Target, a group-specific protein from Bacillus: MEDIEQNVSIDLFGHVESIRFKDNKMILFSFIDDMRGELLCIARKNESILYYHIERDKRYHLQVNLKGFMKEAENGETYLNNGLYVKKVYLEKE

Starting binder, a nanobody: QVQLQESGGGLVQAGDSLRLSCTTSGSTFGIYATGWFRQAPGEEREFGASIYDDGDTYYADSVKGRFTISRDNAKNTVYLQMNSLKAEDTAVYYCAALEEGYSGGGFPNLYWGQGTQVTVSS

In silico complex, binder last:
């Protein structure tokens, strides 16, 4: 599976609003981007050292990929879903 | 909608074992991860263990080797087997599930159970 293909990266600048789910594999968090408002982001913990330093109310520069996928329900209906997947996390200078 | 119900909590002695159950009702289609979290009084909720749809499991360091997460798909139930319980394991234990989002949302849906109390006396 080649989910690492060259999708357009989006640069976000803002702060973490809330941590929604966090285990050893991933973190799901809301991020208030200065230009785009509140976005839900997913990051995997096998990334940069700053990943497990994602904290509420701190500012970051995030590089994210927008990925879409289709899912088929048991009744045969299909659902289209999108996600913002964090590629890199940088501390933003104050 | 997805609903989660924890059961199996109670009062036990240090060194005892206890098994928690998290039963999912409603549509389980799209659930790709289920986890157990716990919250002691005055503390933030912390990760305990999680299991993914591919069978991978993850554990917090504080419980690794003592707790085992498992899944019975026929019963739509995820279990947390807790062995060698210590006083510091006393907490409300919460089940959580991640569902792939669908039209309108675009992101994973997150569901929480109401919690079950585990008290370990020394």
């Amino acid at each position: 599976m080649e989910d690492i293909e060259q999708n357009v990266s989006i640069d976000l600048f803002g702060h973490v609003e809330s941590i929604r789910f966090k285990d050893n594999k991933m973190i799901l968090f809301s991020f208030i981007d200065d230009m785009r408002g509140e976005l839900l982001c997913i990051a995997r913990k096998n990334e940069s050292i700053l990943y497990y330093h994602i904290e509420r109310d701190k500012r970051y520069h995030l590089q994210v990929n927008l990925k879409g996928f289709m899912k088929e329900a048991e009744n045969g209906e299909t659902y289209l879903n999108n996600g913002l997947y964090v590629k890199k996390v940088y501390l933003e200078k104050e | 909608q997805v609903q989660l119900q924890e059961s199996g909590g109670g009062l036990v002695q240090a060194g005892d074992s206890l098994r928690l159950s998290c039963t999912t009702s409603g549509s389980t289609f799209g659930i790709y991860a289920t986890g157990w979290f716990r919250q002691a009084p005055g503390e933030e909720r912390e990760f305990g263990a999680s299991i993914y749809d591919d069978g991978d499991t993850y554990y917090a360091d504080s419980v690794k080797g003592r707790f085992t997460i498992s899944r019975d798909n026929a019963k739509n139930t995820v279990y947390l087997q807790m062995n060698s319980l210590k006083a510091e394991d006393t907490a409300v234990y919460y089940c959580a599930a991640l569902e792939e989002g669908y039209s309108g949302g675009g992101f994973p849906n997150l569901y929480w159970g109401q919690g079950t109390q585990v008290t370990v006396s020394s």

Every structure and outcome below is computed from modelled interfaces; none has been tested by experiment. Binder residues are numbered sequentially along the chain shown, not by an antibody scheme.

The site on the target combines strands with a loop at Asp23, Asn24 and Lys25. Its greasy surface includes Phe21, Met26, Leu28, Leu40, Ile42 and Phe69, with charged residues such as Lys71, Glu72 and Glu74 around it. In the starting model, binder CDR1 places Phe29 against target Lys71 to Glu74. CDR2 meets the target's 23–25 loop through Ser50, Tyr52, Tyr58 and Tyr59. CDR3 covers the greasy strands, with Leu98 on Phe21 and Met26, Phe107 on Leu40, Gly83 and Leu84, and Leu110 on Arg20 and Phe21. Each trial is compared with the reference, meaning the best design so far.

## Trial 1

The replacements are glycine 30 to arginine (CDR1), tyrosine 58 to aspartate (CDR2) and phenylalanine 107 to valine (CDR3). Together they bring a predicted gain and become the reference. Arg30 finds no steady target contact. Tyr58 packed on target Asn24 and Lys25; Asp58 still does, and adds hydrogen bonds to Asn24, although it sits near the like charge of target Asp23. Val107 keeps Leu40 and Gly83 but gives up Leu84. The new polar contacts at Asn24 may help, but the three effects cannot be separated.

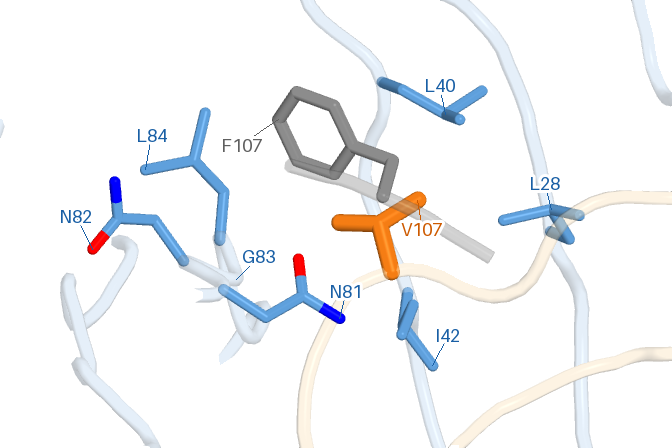
Binder phenylalanine 107 to valine, with the old side chain in gray, the new one in orange and target residues including Leu40, Gly83 and Leu84 in blue. Only one of the repeated predictions is pictured each time, with dashes for its possible hydrogen bonds; the text follows the consensus of the predictions, so the two can differ.

## Trial 2

Aspartate 56 to glycine (CDR2) and leucine 98 to proline (CDR3) are the replacements. The result is a large predicted loss, and the reference stands. In the reference, Asp56 forms a salt bridge with target Lys25, while Leu98 packs on target Phe21 and Met26. The variant's model settles on no reliable placement, so its new contacts cannot be read. Glycine has no side chain to offer Lys25, which may contribute.

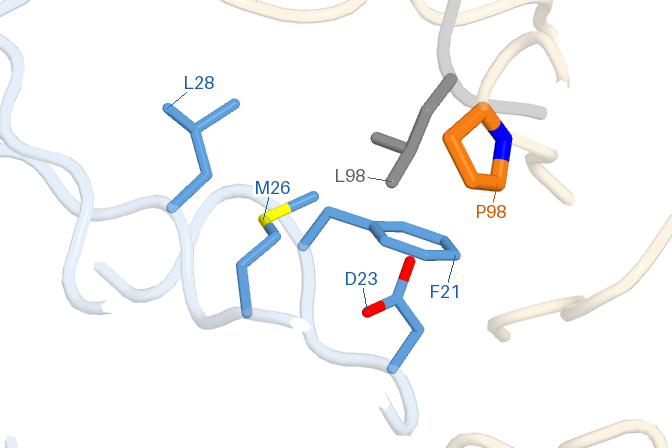
Binder leucine 98 to proline, shown near target Phe21, Asp23, Met26 and Leu28.

## Trial 3

The replacements here are aspartate 56 to asparagine (CDR2) and glycine 106 to serine (CDR3). A large predicted loss follows, and neither is kept. Asp56 again starts with its salt bridge to target Lys25, and the backbone of Gly106 hydrogen-bonds to target Tyr85. The new complex cannot be placed with confidence. Asparagine is neutral and cannot replace the salt bridge, a possible part of the cause; the share due to Ser106 is unknown.

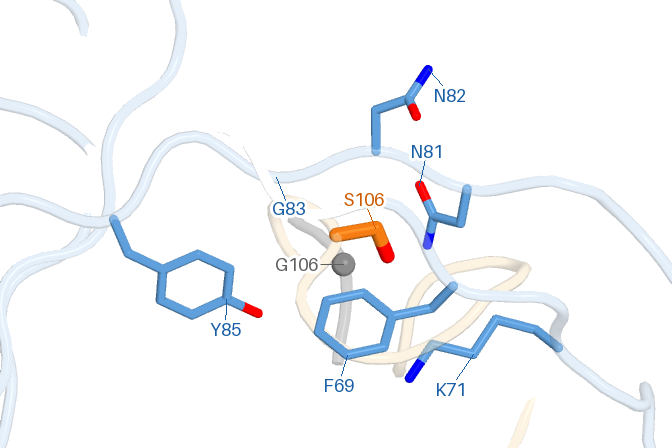
Binder glycine 106 to serine, laid onto the earlier design's pose, near target Asn82, Gly83 and Tyr85.

## Trial 4

With aspartate 58 to glutamate (CDR2) and glycine 101 to alanine (CDR3), the outcome is a predicted loss, and the reference is unchanged. Glu58 still packs on target Asn24 and Lys25 and keeps one hydrogen bond to Asn24, but loses the one to that residue's backbone. Ala101 makes only marginal contact with target Lys71 and Asn81. Elsewhere, binder Tyr32 loses a hydrogen bond to target Arg44, while binder Glu44 gains a salt bridge with target Arg56. These mixed changes do not clearly explain the result.

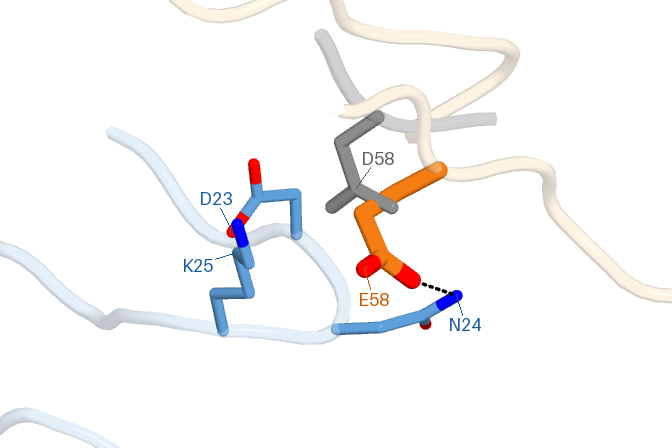
Binder aspartate 58 to glutamate, beside target Asp23, Asn24 and Lys25.

## Trial 5

Three replacements are made: tyrosine 32 to lysine (CDR1), tyrosine 52 to lysine (CDR2) and tyrosine 102 to valine (CDR3). They give a large predicted loss and are dropped. Tyr32 packs on and hydrogen-bonds to target Arg44. Tyr52 packs on target Lys25 and Met26 and hydrogen-bonds to Asp23. Tyr102 has only a slight contact with Lys71. No dependable pose emerges for the variant. Lysines facing target Arg44 and Lys25 would meet like charge, a plausible reason for the loss.

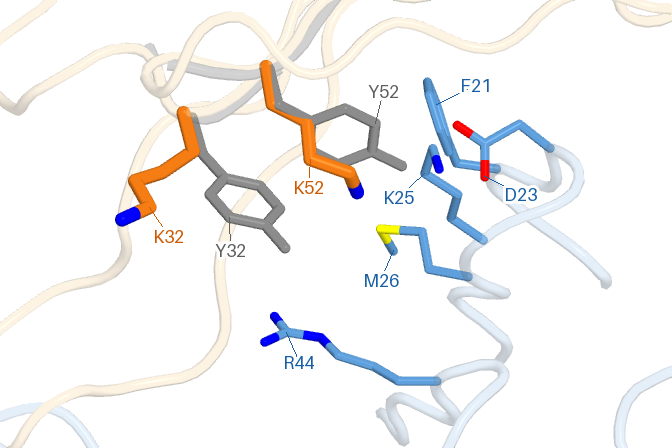
Binder tyrosine 52 to lysine and tyrosine 32 to lysine, laid onto the earlier design's pose, near target Asp23, Lys25, Met26 and Arg44.

## Trial 6

Arginine 30 to glycine (CDR1), aspartate 58 to tyrosine (CDR2) and tyrosine 102 to tryptophan (CDR3) leave the prediction essentially level, and the reference is retained. Position 30 has no steady contact before or after. Tyr58 packs on target Asn24 and Lys25 without the hydrogen bonds of Asp58. Trp102 spreads over target Lys71, Tyr79, Leu80 and Asn81, where Tyr102 had little contact. Meanwhile, binder Asp56 loses its salt bridge with target Lys25. The large aromatic surface of Trp102 may be offset by such losses.

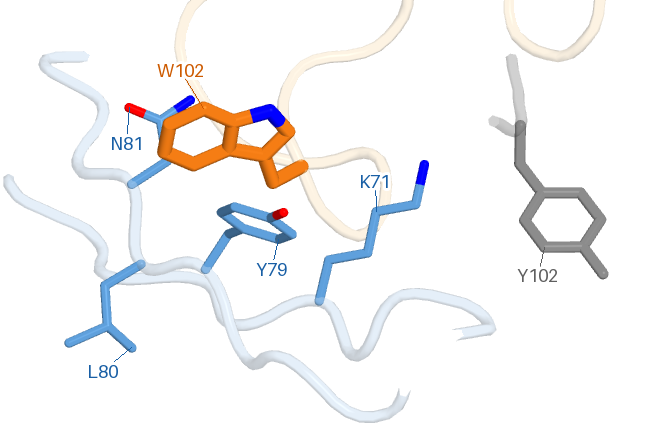
Binder tyrosine 102 to tryptophan, with the old binder laid onto the new pose, beside target Lys71, Tyr79, Leu80 and Asn81.

## Trial 7

The pair glycine 101 to tyrosine and valine 107 to glycine, both in CDR3, yields a predicted gain and becomes the reference. Tyr101 now packs on target Tyr79, where Gly101 had only grazed Lys71. Gly107 gives up the packing of Val107 on Leu40 and Gly83, keeping marginal contacts. Nearby, binder Tyr102 gains packing on target Phe69 and Gly83 and a backbone hydrogen bond to Asn81. The added aromatic contact probably helps, though the pair cannot be divided.

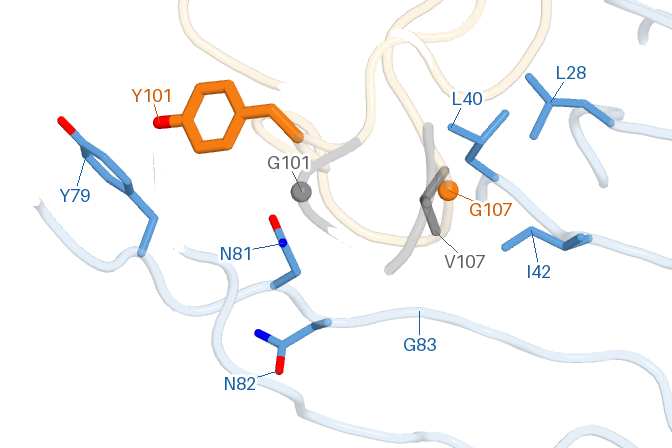
Binder valine 107 to glycine and glycine 101 to tyrosine, among target Leu40, Ile42, Tyr79 and Gly83.

## Trial 8

Tyrosine 102 to glutamate and asparagine 109 to arginine, again in CDR3, produce a predicted loss, so the reference stays. Tyr102 packs on target Ile42, Phe69, Asn81, Asn82 and Gly83 and hydrogen-bonds to Tyr85. Glu102 keeps only the backbone hydrogen bond to Asn81. Position 109 has no steady contact in either version. A charged side chain is likely a poor substitute for an aromatic one beside Ile42 and Phe69.

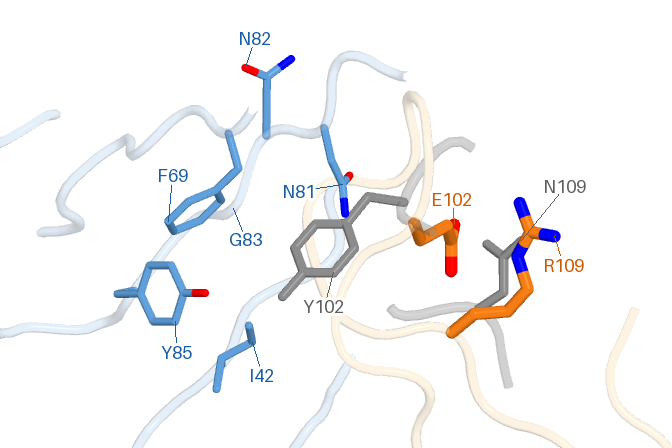
Binder tyrosine 102 to glutamate and asparagine 109 to arginine, near target Ile42, Phe69, Asn81 and Tyr85.

## Trial 9

The CDR3 replacements are leucine 98 to serine and asparagine 109 to arginine. They cause a large predicted loss and are not carried forward. Leu98 packs on target Phe21 and Met26; Asn109 touches nothing steadily. The model no longer gives a trustworthy pose. Serine is small and polar, so it probably cannot fill leucine's place against those greasy residues. Arg109 also figured in the milder loss of trial 8, which makes Ser98 the likelier cause.

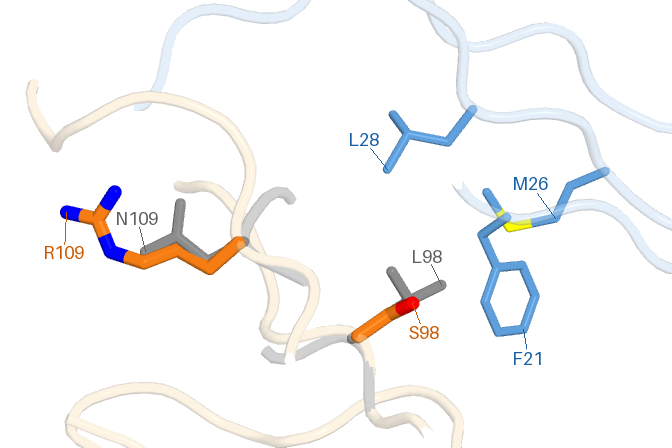
Binder leucine 98 to serine and asparagine 109 to arginine, laid onto the earlier design's pose, near target Phe21, Met26 and Leu28.

## Trial 10

Leucine 98 to serine is tried with glycine 107 to valine, both in CDR3. The outcome is a large predicted loss, leaving the reference in place. Leu98 starts with its packing on target Phe21 and Met26, and Gly107 with faint contacts to Leu28, Leu40, Ile42 and Asn82. Afterward the binding pose is too uncertain to interpret. Valine 107 was part of an earlier reference, so the loss of leucine's greasy contact is again the more likely reason.

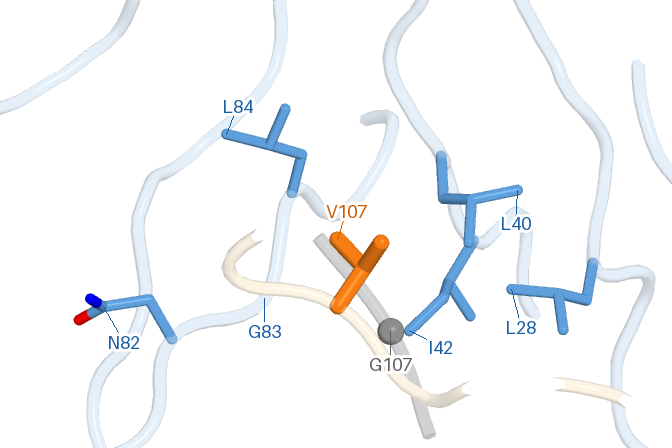
Binder glycine 107 to valine, near target Leu28, Leu40, Ile42 and Gly83.

## Trial 11

Alanine 96 to isoleucine, glycine 105 to histidine and leucine 110 to lysine all fall in CDR3. Their combined effect is a large predicted loss, and the reference remains. Ala96 packs on target Phe21, Gly105 lies at the edge of Leu40 and Asn82, and Leu110 packs on Arg20 and Phe21. The altered binder has no well-defined position in the model. Lys110 would bring positive charge toward target Arg20, one plausible reason among three changes.

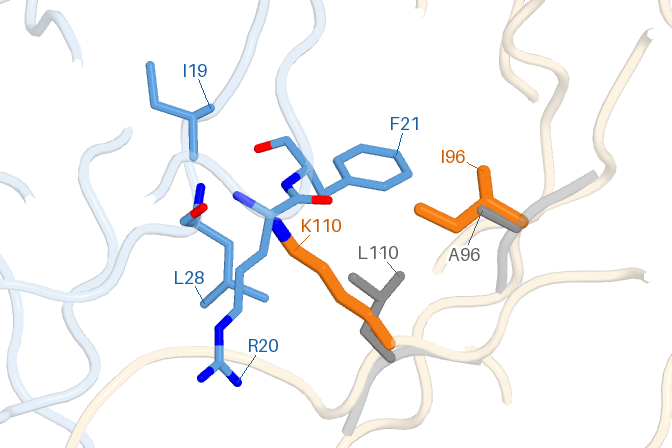
Binder leucine 110 to lysine and alanine 96 to isoleucine, laid onto the earlier design's pose, near target Arg20, Phe21 and Leu28.

## Trial 12

Here the replacements are aspartate 56 to tryptophan (CDR2), with leucine 98 to phenylalanine and glycine 106 to aspartate (CDR3). A large predicted loss results, and none is retained. The binder moves to a different pose: Trp56 packs on target Lys58, Leu91 and Lys93, and Phe98 on target Ser48, Ile49 and Tyr52. Asp106 loses the backbone hydrogen bonds that Gly106 makes to Asn82 and Leu84. Phenylalanine is greasy like leucine but larger, so size may matter at 98; the trial cannot isolate it.

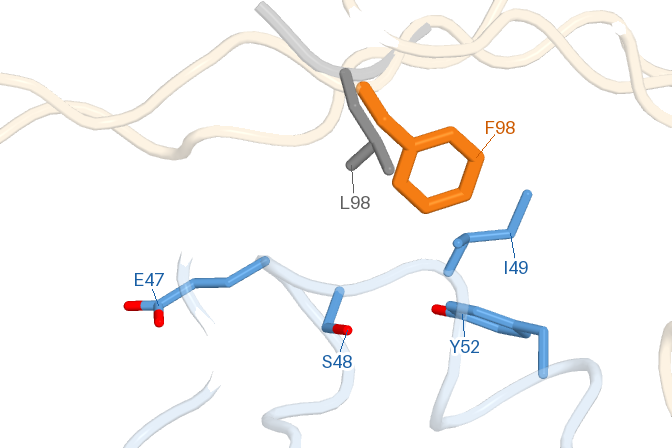
Binder leucine 98 to phenylalanine, with the old binder laid onto the new pose, near target Glu47, Ser48, Ile49 and Tyr52.

## Trial 13

Aspartate 58 to leucine (CDR2) and glutamate 100 to aspartate (CDR3) give a predicted gain and form the new reference. Leu58 keeps the packing on target Asn24 and Lys25 but loses the hydrogen bonds to Asn24. Asp100 preserves both the packing on target Lys71 and the salt bridge with it. Binder Ser50 regains packing on target Asp23, and binder Phe47 gains packing on Asn24. Removing negative charge from beside Asp23 may help, although Asp58 itself entered as part of a gain.

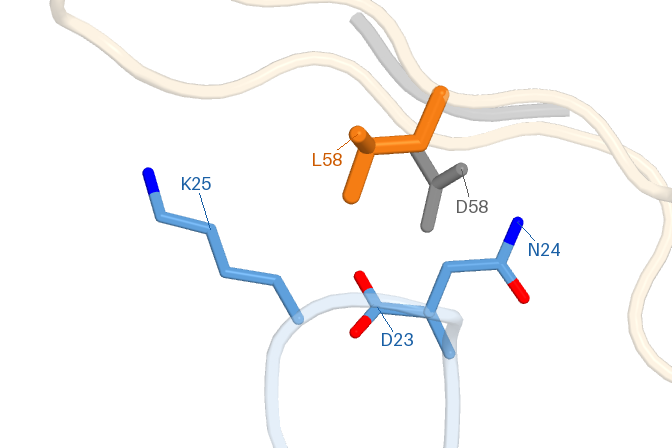
Binder aspartate 58 to leucine, beside target Asp23, Asn24 and Lys25.

## Trial 14

Serine 27 to histidine (CDR1) and aspartate 100 to glutamine (CDR3) lead to a large predicted loss, and the reference is kept. Ser27 barely meets target Glu74, and His27 has no steady contact. Gln100 makes backbone hydrogen bonds to target Lys71 and Asn81, but the salt bridge to Lys71 is gone. The pose shifts, and binder Phe29 loses packing on Glu72 and Ala73. Glutamine's lack of charge opposite Lys71 is a likely contributor.

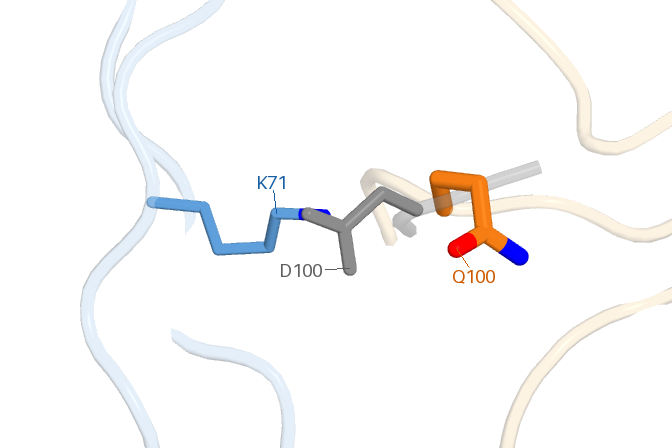
Binder aspartate 100 to glutamine, beside target Lys71.

## Trial 15

The replacements are serine 27 to glutamate (CDR1) and leucine 110 to valine (CDR3). They bring a large predicted loss and are set aside. Glu27 has no steady contact. Val110 still packs on target Arg20 and Phe21 but no longer on Leu28. Binder Ala96 also loses Phe21, and binder Thr28 its backbone hydrogen bond with Glu74. Valine's smaller side chain may account for the lost reach to Leu28, but these changes seem modest for so large a loss.

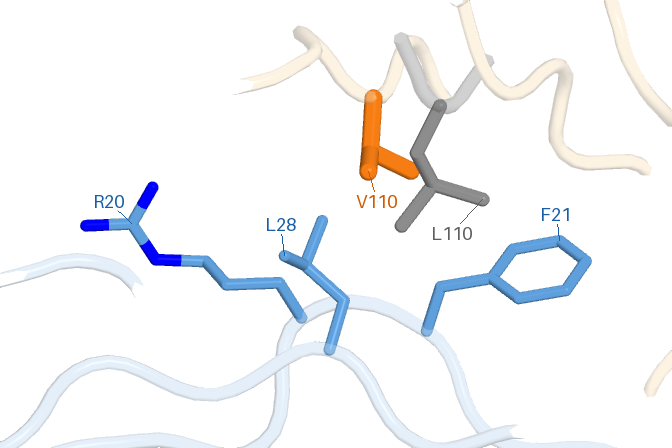
Binder leucine 110 to valine, near target Arg20, Phe21 and Leu28.

## Trial 16

Phenylalanine 29 to leucine (CDR1) and tyrosine 59 to phenylalanine (CDR2) result in a large predicted loss; the reference holds. Phe29 packs on target Glu72, Ala73 and Tyr79. Tyr59 hydrogen-bonds to target Asn24 through its backbone, which the replacement does not remove. The modelled complex loses its definite arrangement. Leucine lacks the aromatic ring of Phe29, a possible reason, but the contacts do not settle which replacement matters more.

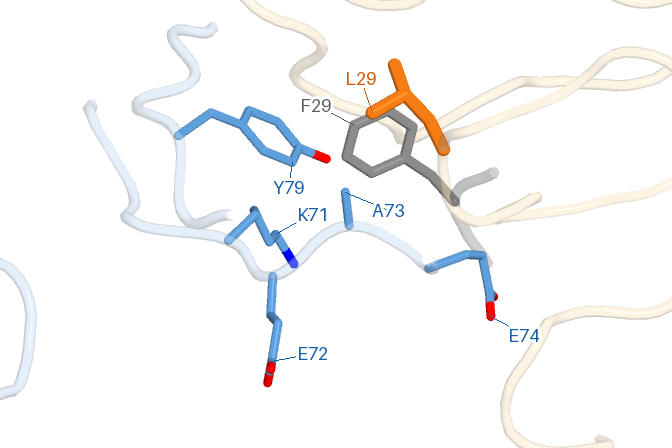
Binder phenylalanine 29 to leucine, near target Glu72, Ala73, Glu74 and Tyr79.

## Trial 17

Aspartate 100 to glutamine and proline 108 to valine, both in CDR3, cause a large predicted loss and leave the reference as it was. Gln100 makes no steady contact, so the packing and salt bridge with target Lys71 both vanish. Pro108 packs on target Leu28 and Ile42; Val108 only skims Ile42 and Asn81. Binder Phe29 also loses Glu72. The missing charge at 100 again offers a likely partial reason, with Val108's share unresolved.

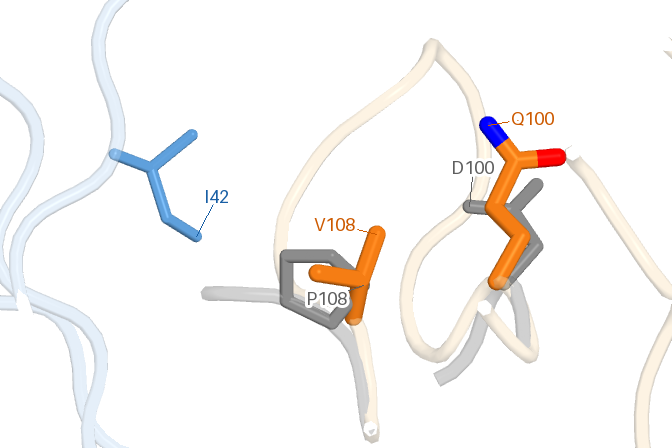
Binder proline 108 to valine and aspartate 100 to glutamine, with the old binder laid onto the new pose, near target Ile42.

## Final design

The best design is the one from trial 13. It differs from the start by Arg30, Leu58, Asp100, Tyr101 and Gly107, and shows a large predicted gain over it, with moderate confidence in the modelled interface.

Final binder: QVQLQESGGGLVQAGDSLRLSCTTSGSTFRIYATGWFRQAPGEEREFGASIYDDGDTLYADSVKGRFTISRDNAKNTVYLQMNSLKAEDTAVYYCAALEDYYSGGGGPNLYWGQGTQVTVSS

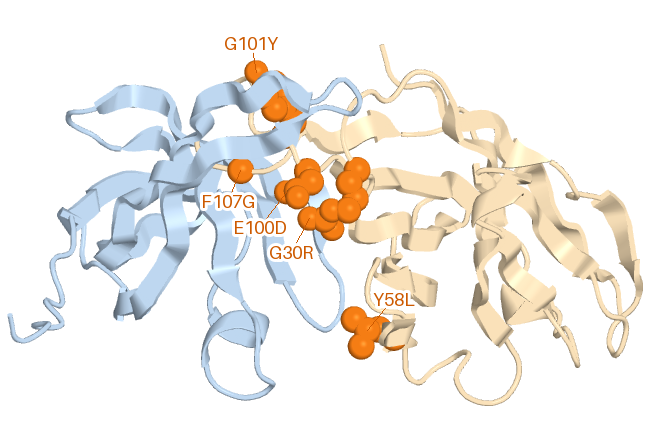
The whole final complex, with the target in pale blue, the binder in pale orange and the side chains that differ from the start as orange spheres.

## What this target wants from a binder

The predictions favor a greasy CDR3 core against the target's strands. Leucine at 98, facing Phe21 and Met26, has the strongest support: proline, serine and phenylalanine all accompany large losses, serine with two different partners. Leucine at 110 also looks important, since lysine and valine both fare badly, though never alone. Proline 108 and Phe29 appear worth keeping on similar but thinner evidence.

Charge should complement the target. A negative side chain at 100 suits Lys71: glutamate and aspartate both work, while glutamine appears in two large losses. Aspartate 56 can pair with Lys25, and glycine, asparagine and tryptophan there all coincide with large losses, yet trial 6 loses that salt bridge without a net change. Added lysines near Arg44, Lys25 or Arg20 are best avoided.

Aromatic side chains suit 101 and 102, near Tyr79 and Phe69; tryptophan at 102 is tolerated, while glutamate and valine occur in losses. Position 107 accepts small residues, and glycine at 106 seems safest. At 58, leucine packs well beside Asn24 and Lys25, but aspartate and tyrosine also appear in workable designs, so the preference is modest. Because every trial combines replacements, these are leads to test singly, not settled rules.